# Varying an antibody against a helix-turn-helix regulator

The target is a helix-turn-helix transcriptional regulator from Paenibacillaceae.

Target sequence: MDTIVGRVRHIRKFYKLNQQMFSKAINISQGRLSEIEKNICKPSAETLISLSQTFNVNLNWLLLGKGREIREE

Starting antibody Fv, numbered sequentially along each chain: VH: EVQLVQSGAEVKKPGSSVKVSCKASGGTFSIYTYSWVRQAPGQGLEWMGAIWLIVDLTNYAQKFQGRVTITADESTSTAYMELSSLRSEDTAVYYCARARGYPGDFKYWGQGTLVTVSS VL: NFMLTQPHSVSESPGKTVTISCTRSSGSIRSDDVQWYQQRPGSAPTTVIYEGTKRPSGVPDRFSGSIDSSSNSASLTISGLKTEDEADYYCQSWDSSSSYAVFGGGTKLTVL

Backbone model:
């Protein structure tokens, strides 16, 4: 998981969600998520913030790959 | 320690519905995913569907789509599975299961609820 | 969706080693983590292997899991068989395209 895109996909697979369910949860289209995961386009800051808030993901990990992936309860 | 305690055995007539409960203790209820898995007598494990409480989404196996509804009540830390239009082949033990928090396996299982469908 | 295929039954003597296979019908066995569950009669399943090779605490080290890409299969190996190992064993993986849990058909282990 060396890239932001790889870490986005990792969170989706961690929660066992398909692209349709995951994109719905973070309020983007399934097509946009597919393009992000194929590295065709970059996720916006708003998408990454939504992902972090929805799934309790640490932003330092999401953006930089540093620290713990998931915020503790 | 996590415990999943299910409601008691039920005997149902064909065409009716059953609603099985699964009360969770330990951990924060609302961040987990709860699956329902059934096992007919002498048969294997069959996944029916799940609720992802962290995002309030559900998914159902195609075989049960339209007959199964999975819900939860956060105030009682209880997940529910309702199966409608019961048939004799729905006779099974119904399990709730929770994936362990970090990697996705079914680490915690309820004790099972026997549902018998007979005339 | 893919299927996971297991042998219906296996048997072996106490002290010996048994291997139970779990073959994935489409897509790579490495695409989704494989779990193994033990189920004794009248009881709920319990996890003996997760993420293909890892053991939960409390599971004896004579239980091991492996993945073979060439045969597209996972395996559960139980060495030093004990009579208490007599149970049904299920492999399971998540189908990431559908968000389904997929179970193998189960394998009855008899220890004679």
């Amino acid at each position: 998981m060396d890239t932001i895109v790889g870490r986005v996909r990792h969170i989706r697979k961690f929660y066992k969600l398909n692209q349709q369910m995951f994109s719905k949860a973070i309020n983007i289209s399934q097509g946009r998520l597919s393009e992000i995961e194929k590295n065709i386009c970059k996720p916006s800051a708003e998408t990454l913030i939504s992902l972090s808030q929805t799934f309790n993901v640490n932003l330092n990990w999401l953006l930089l790959g540093k620290g713990r992936e998931i915020r503790e309860e | 320690e996590v415990q999943l305690v299910q409601s008691g055995a039920e005997v149902k007539k064909p065409g009716s519905s059953v609603k099985v409960s699964c009360k969770a203790s330990g951990g924060t209820f609302s961040i987990y995913t709860y699956s329902w898995v059934r096992q007919a007598p002498g048969q294997g494990l069959e996944w029916m569907g799940a609720i992802w409480l962290i995002v309030d989404l559900t998914n159902y196996a195609q075989k049960f789509q339209g007959r199964v509804t999975i819900t939860a009540d956060e105030s009682t830390s209880t997940a529910y599975m309702e199966l409608s239009s019961l048939r004799s082949e729905d006779t099974a033990v119904y399990y709730c299961a929770r994936a362990r928090g970090y990697p996705g396996d079914f680490k915690y299982w309820g004790q099972g609820t026997l549902v018998t469908v007979s005339s | 969706n893919f299927m996971l295929t297991q042998p219906h039954s296996v048997s072996e003597s106490p002290g010996k080693t048994v291997t139970i296979s779990c073959t994935r019908s489409s897509g790579s066995i490495r695409s989704d983590d494989v779990q193994w569950y033990q189920q004794r009669p009248g009881s709920a399943p319990t996890t003996v292997i997760y993420e293909g090779t890892k053991r939960p605490s409390g599971v004896p080290d004579r239980f091991s899991g492996s993945i073979d890409s060439s045969s597209n299969s996972a395996s559960l190996t139980i060495s030093g068989l004990k009579t208490e190992d007599e149970a049904d064993y299920y492999c399971q993986s998540w189908d990431s395209s559908s968000s389904y849990a997929v179970f193998g058909g189960g394998t009855k282990l008899t220890v004679l």

All structures and binding effects described here are predicted by computation, and none has been measured.

## Heavy-chain CDR-H1 and CDR-H3

The first mutant, with histidine in place of heavy-chain Tyr32, ranks lower than the starting design, which remains the template. Neither residue makes steady contact with the target from this CDR-H1 position, so contacts do not explain the drop.

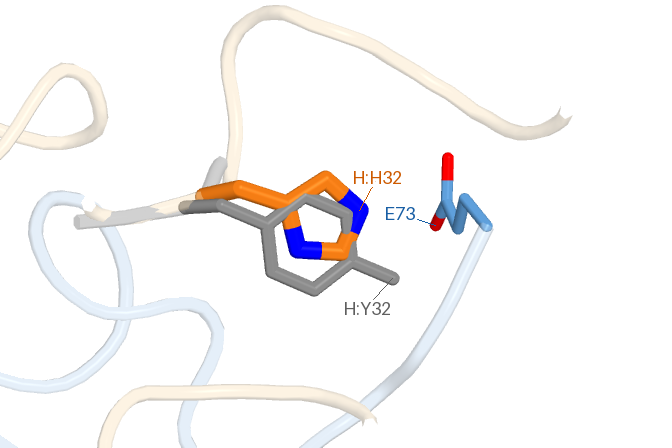
Histidine (orange) in place of heavy-chain Tyr32 (gray), with target Glu73 (blue). Each close-up shows one of several predicted models, with close polar atoms joined by dashes; the discussion ignores those that don't recur across predictions.

Threonine in place of heavy-chain Ile31, together with lysine in place of heavy-chain Pro103, is predicted to be very damaging. Neither original residue, in CDR-H1 and CDR-H3 respectively, touches the target steadily, yet the mutant cannot be placed reliably. Losing proline's rigidity may matter, but the two effects cannot be separated.

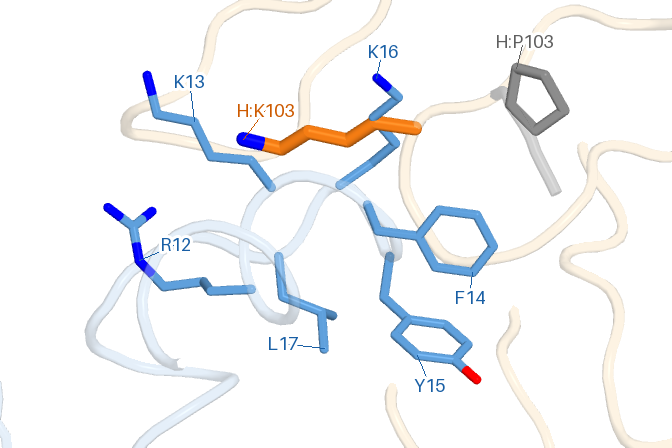
Lysine in place of heavy-chain Pro103, overlaid on the template's pose beside target Arg12 through Leu17.

With tyrosine in place of heavy-chain Gly104, the modelled interface deteriorates sharply. This CDR-H3 glycine only grazes target Lys16, and the mutant's pose is uncertain. There may be no room for a ring.

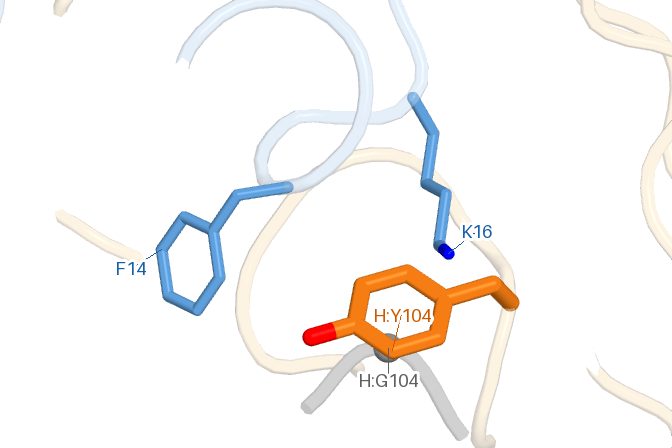
Tyrosine in place of heavy-chain Gly104, overlaid on the template's pose with target Phe14 and Lys16.

Methionine in place of the same Gly104 ranks lower, though less severely. Even this flexible side chain leaves the pose in doubt, suggesting that the loop needs glycine's small size or backbone freedom near target Lys16.

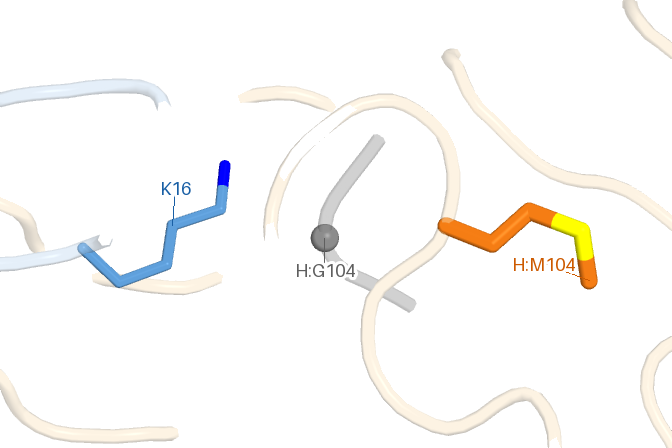
Methionine in place of heavy-chain Gly104, overlaid on the template's pose with target Lys16.

## Contact residues in CDR-L3, CDR-H3 and CDR-H2

A mutant with tryptophan in place of light-chain Ser99 is predicted to bind far more weakly. This CDR-L3 serine hydrogen-bonds to the backbone of target Lys16 and Asn18 and rests against Asn18. Tryptophan yields no dependable pose, plausibly because it cannot fit where a small hydroxyl meets the target's loop.

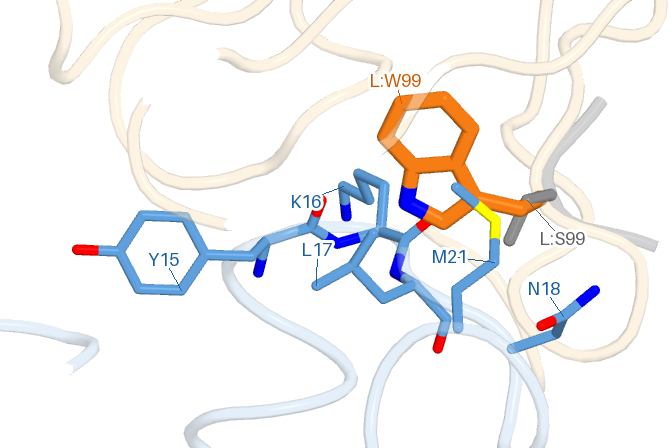
Tryptophan in place of light-chain Ser99, overlaid on the template's pose near target Lys16 and Asn18.

Phenylalanine in place of heavy-chain Tyr102 ranks about level with the template and is not adopted. The CDR-H3 ring still lies against target Phe14 and adds target Ile70, while light-chain Ser99 loses its packing against target Asn18. The tyrosine hydroxyl appears dispensable.

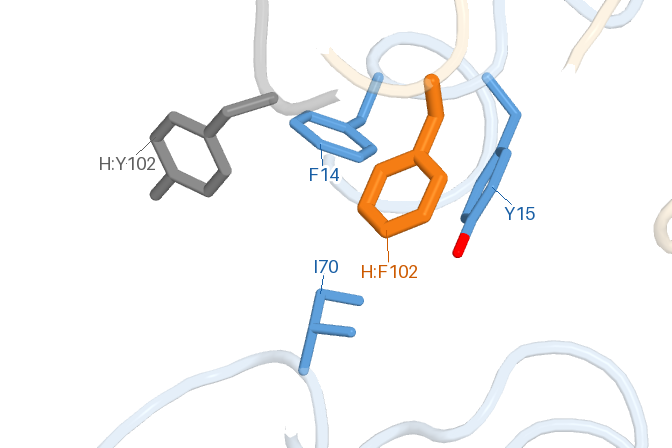
Phenylalanine in place of heavy-chain Tyr102, with the template overlaid on the new pose near target Phe14, Tyr15 and Ile70.

Phenylalanine in place of light-chain Ser99 is predicted to be severely damaging. It lacks the hydroxyl that bonds to the target's backbone, and no trustworthy pose emerges. As with tryptophan, a bulky ring seems ill suited to this polar site.

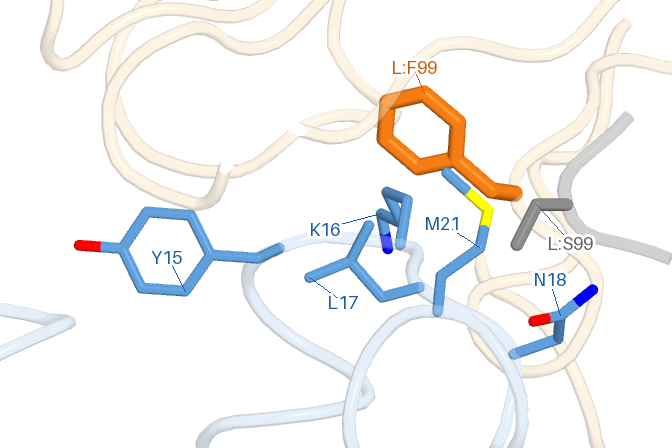
Phenylalanine in place of light-chain Ser99, overlaid on the template's pose near target Lys16 and Asn18.

With tryptophan in place of heavy-chain Leu57, the antibody is predicted to bind more weakly. This CDR-H2 leucine leans on Met21 and Lys24 in a target helix. The mutant's placement is uncertain, but a broad, rigid ring may fit those side chains less well.

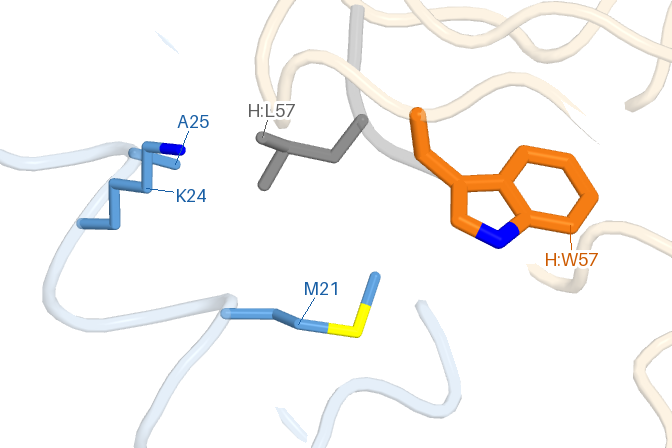
Tryptophan in place of heavy-chain Leu57, with target Met21, Lys24 and Ala25.

Threonine in place of light-chain Ser98 ranks higher, and this mutant becomes the template. Either residue merely brushes target Asn18, so contacts do not account for the gain. Threonine's branching might steady CDR-L3.

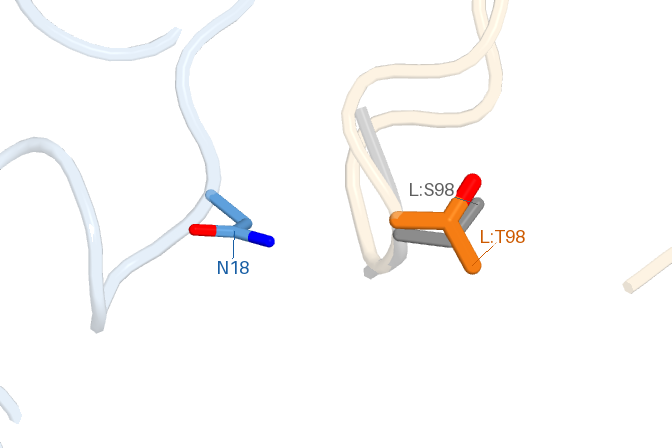
Threonine in place of light-chain Ser98, with target Asn18.

When lysine in place of heavy-chain Pro103 accompanies serine in place of light-chain Trp94, the modelled interface deteriorates greatly. In the template, the proline lightly touches target Phe14 and the CDR-L3 tryptophan lies against target Lys16; the mutant has no reliable pose. Lost aromatic packing could contribute, as could added positive charge near a basic surface, but neither substitution is tested alone.

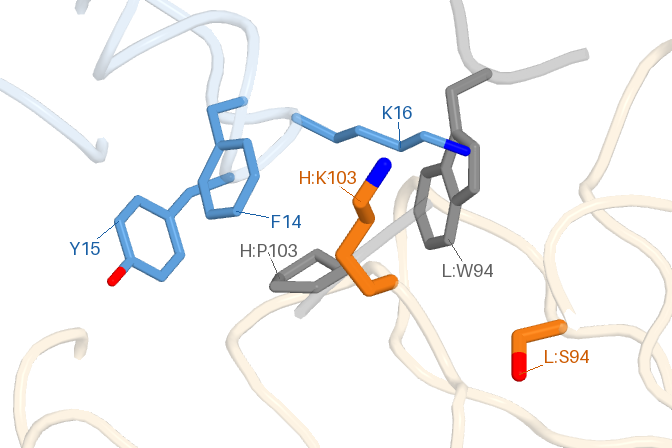
Lysine in place of heavy-chain Pro103 and serine in place of light-chain Trp94, with target Phe14, Tyr15 and Lys16.

## The tip of CDR-H2

Alanine in place of heavy-chain Ile54 ranks far lower. Isoleucine nestles against the rings of target Tyr15 and Phe55, whereas the mutant cannot be positioned with confidence. A lone methyl group is probably too small to cover this hydrophobic patch.

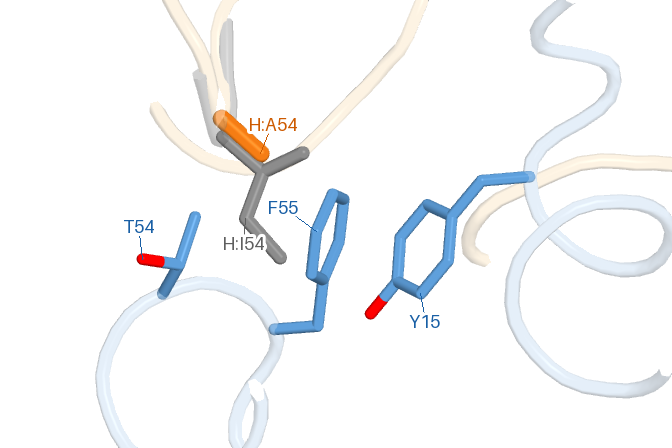
Alanine in place of heavy-chain Ile54, with target Tyr15, Thr54 and Phe55.

Threonine in place of heavy-chain Val55 is predicted to be tolerated, with little change, and the template keeps valine. Both residues contact target Ala25 and Phe55, suggesting that their shared branched shape matters more here than strict hydrophobicity.

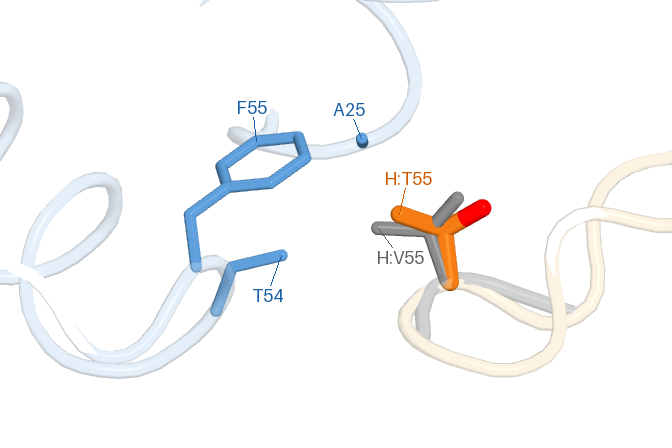
Threonine in place of heavy-chain Val55, with target Ala25, Thr54 and Phe55.

## Around target Arg12 to Asn18

With aspartate in place of light-chain Ser96, the antibody is predicted to bind more tightly, and the substitution joins the template. The CDR-L3 serine only skims target Arg12, Lys13, Leu17 and Asn18, whereas aspartate forms salt bridges with Arg12 and Lys13. Light-chain Asp33 also gains a salt bridge to target Lys16. Complementing this basic stretch is the likely benefit.

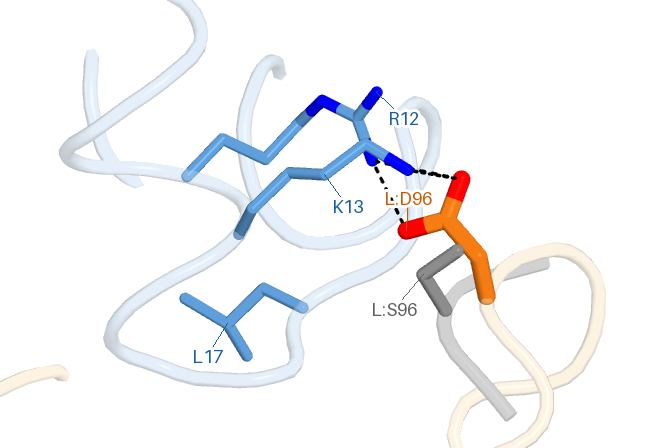
Aspartate in place of light-chain Ser96, with target Arg12, Lys13 and Leu17.

Given leucine in place of heavy-chain Ala99 and glycine in place of heavy-chain Tyr102, the modelled interface improves, and both CDR-H3 substitutions are carried forward. Leucine grazes target Lys16, where alanine has no steady contact. Glycine gives up the ring's packing, which in this template involves target Phe14, Tyr15 and Ile70, and instead hydrogen-bonds through its backbone to target Lys16. The light-chain Asp33 salt bridge disappears. The loop may settle into a better fit, but neither substitution can be credited alone.

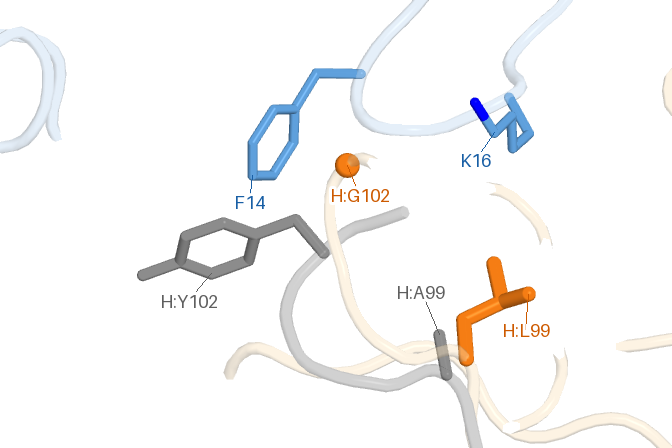
Leucine and glycine in place of heavy-chain Ala99 and Tyr102, with the preceding template overlaid on the new pose near target Phe14 and Lys16.

Tyrosine in place of heavy-chain Trp52 is predicted to be highly damaging. It preserves this CDR-H2 position's packing against target Leu17 and Met21 but loses the hydrogen bond to the backbone of target Tyr15. Heavy-chain Gly102 also loses its bond to target Lys16, and light-chain Ser99 its packing against target Asn18. Although heavy-chain Val55 now reaches target Leu17, light-chain Arg30 approaches the like charge of target Lys13. Tryptophan's indole, offering both a broad face and a hydrogen-bond donor, probably keeps the interface aligned.

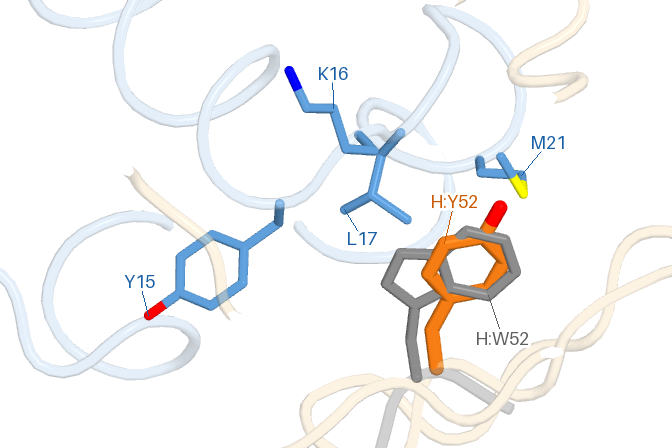
Tyrosine in place of heavy-chain Trp52, with target Tyr15, Lys16, Leu17 and Met21.

Isoleucine in place of heavy-chain Leu99 leaves the ranking about the same, so leucine stays. The faint contact with target Lys16 vanishes, as does the hydrogen bond from heavy-chain Gly102, which suggests that this bond is not essential.

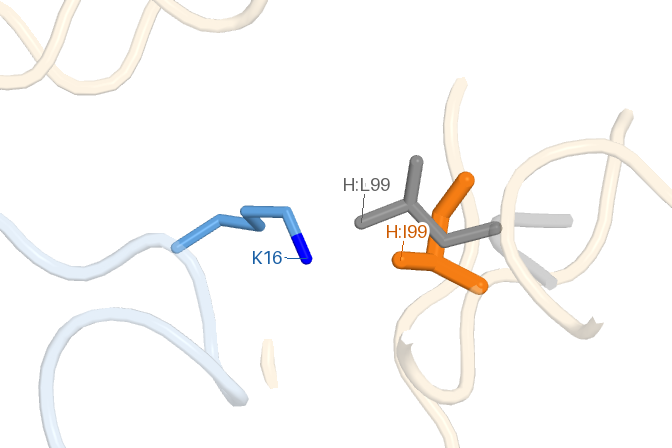
Isoleucine in place of heavy-chain Leu99, with target Lys16.

Isoleucine in place of heavy-chain Gly101 is predicted to be roughly neutral and is not kept. Glycine scarcely reaches target Phe14, while isoleucine sits against both Phe14 and Tyr15, and heavy-chain Gly102 gains a backbone-to-backbone hydrogen bond with target Phe14. The contacts do not explain why these additions bring no advantage.

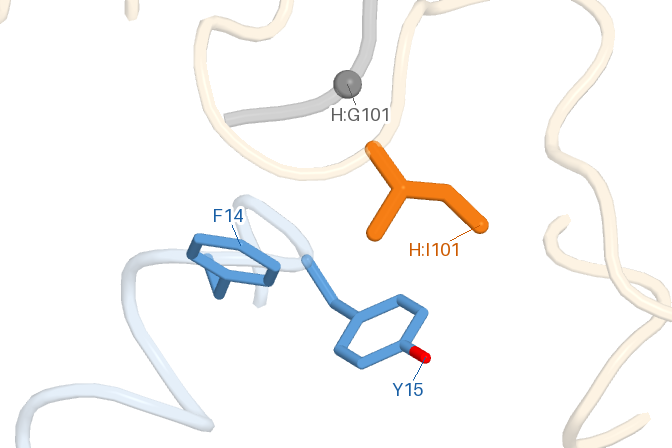
Isoleucine in place of heavy-chain Gly101, with target Phe14 and Tyr15.

## The whole interface

The best design carries heavy-chain Leu99 and Gly102 with light-chain Asp96 and Thr98. It ranks far higher than the start, and its interface is modelled with confidence.

Final sequence: VH: EVQLVQSGAEVKKPGSSVKVSCKASGGTFSIYTYSWVRQAPGQGLEWMGAIWLIVDLTNYAQKFQGRVTITADESTSTAYMELSSLRSEDTAVYYCARLRGGPGDFKYWGQGTLVTVSS VL: NFMLTQPHSVSESPGKTVTISCTRSSGSIRSDDVQWYQQRPGSAPTTVIYEGTKRPSGVPDRFSGSIDSSSNSASLTISGLKTEDEADYYCQSWDDSTSYAVFGGGTKLTVL

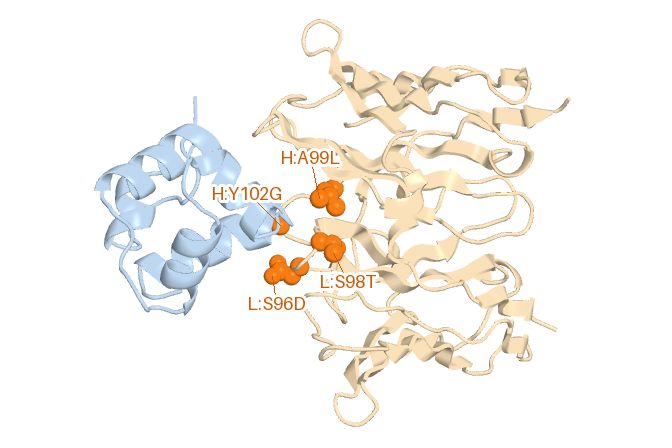
The final complex, with the target pale blue, the antibody pale orange and side chains that differ from the start as orange spheres.

The predictions favor a largely hydrophobic CDR-H2. Heavy-chain Trp52 bonds to the backbone of target Tyr15 and covers Leu17 and Met21, while heavy-chain Ile54 supplies bulk against target Tyr15 and Phe55. Heavy-chain position 55 accepts valine or threonine, and heavy-chain Leu57 and Asn59 complete the packing around target Met21.

In the light chain, they favor a negative charge at position 96 facing target Arg12 and Lys13, threonine at 98, and a small hydroxyl at 99 for the target's loop backbone. Light-chain Trp94 rests on target Lys16, and the backbone of light-chain Ser97 bonds to target Asn18. In CDR-H3, the preference is for Leu99 paired with Gly102, with Gly104 retained.

The predictions argue against aromatic rings at light-chain position 99, larger residues at heavy-chain positions 57 and 104, and smaller ones at heavy-chain positions 32, 52 and 54. Lysine at heavy-chain position 103 is also suspect, although it appears only alongside other substitutions.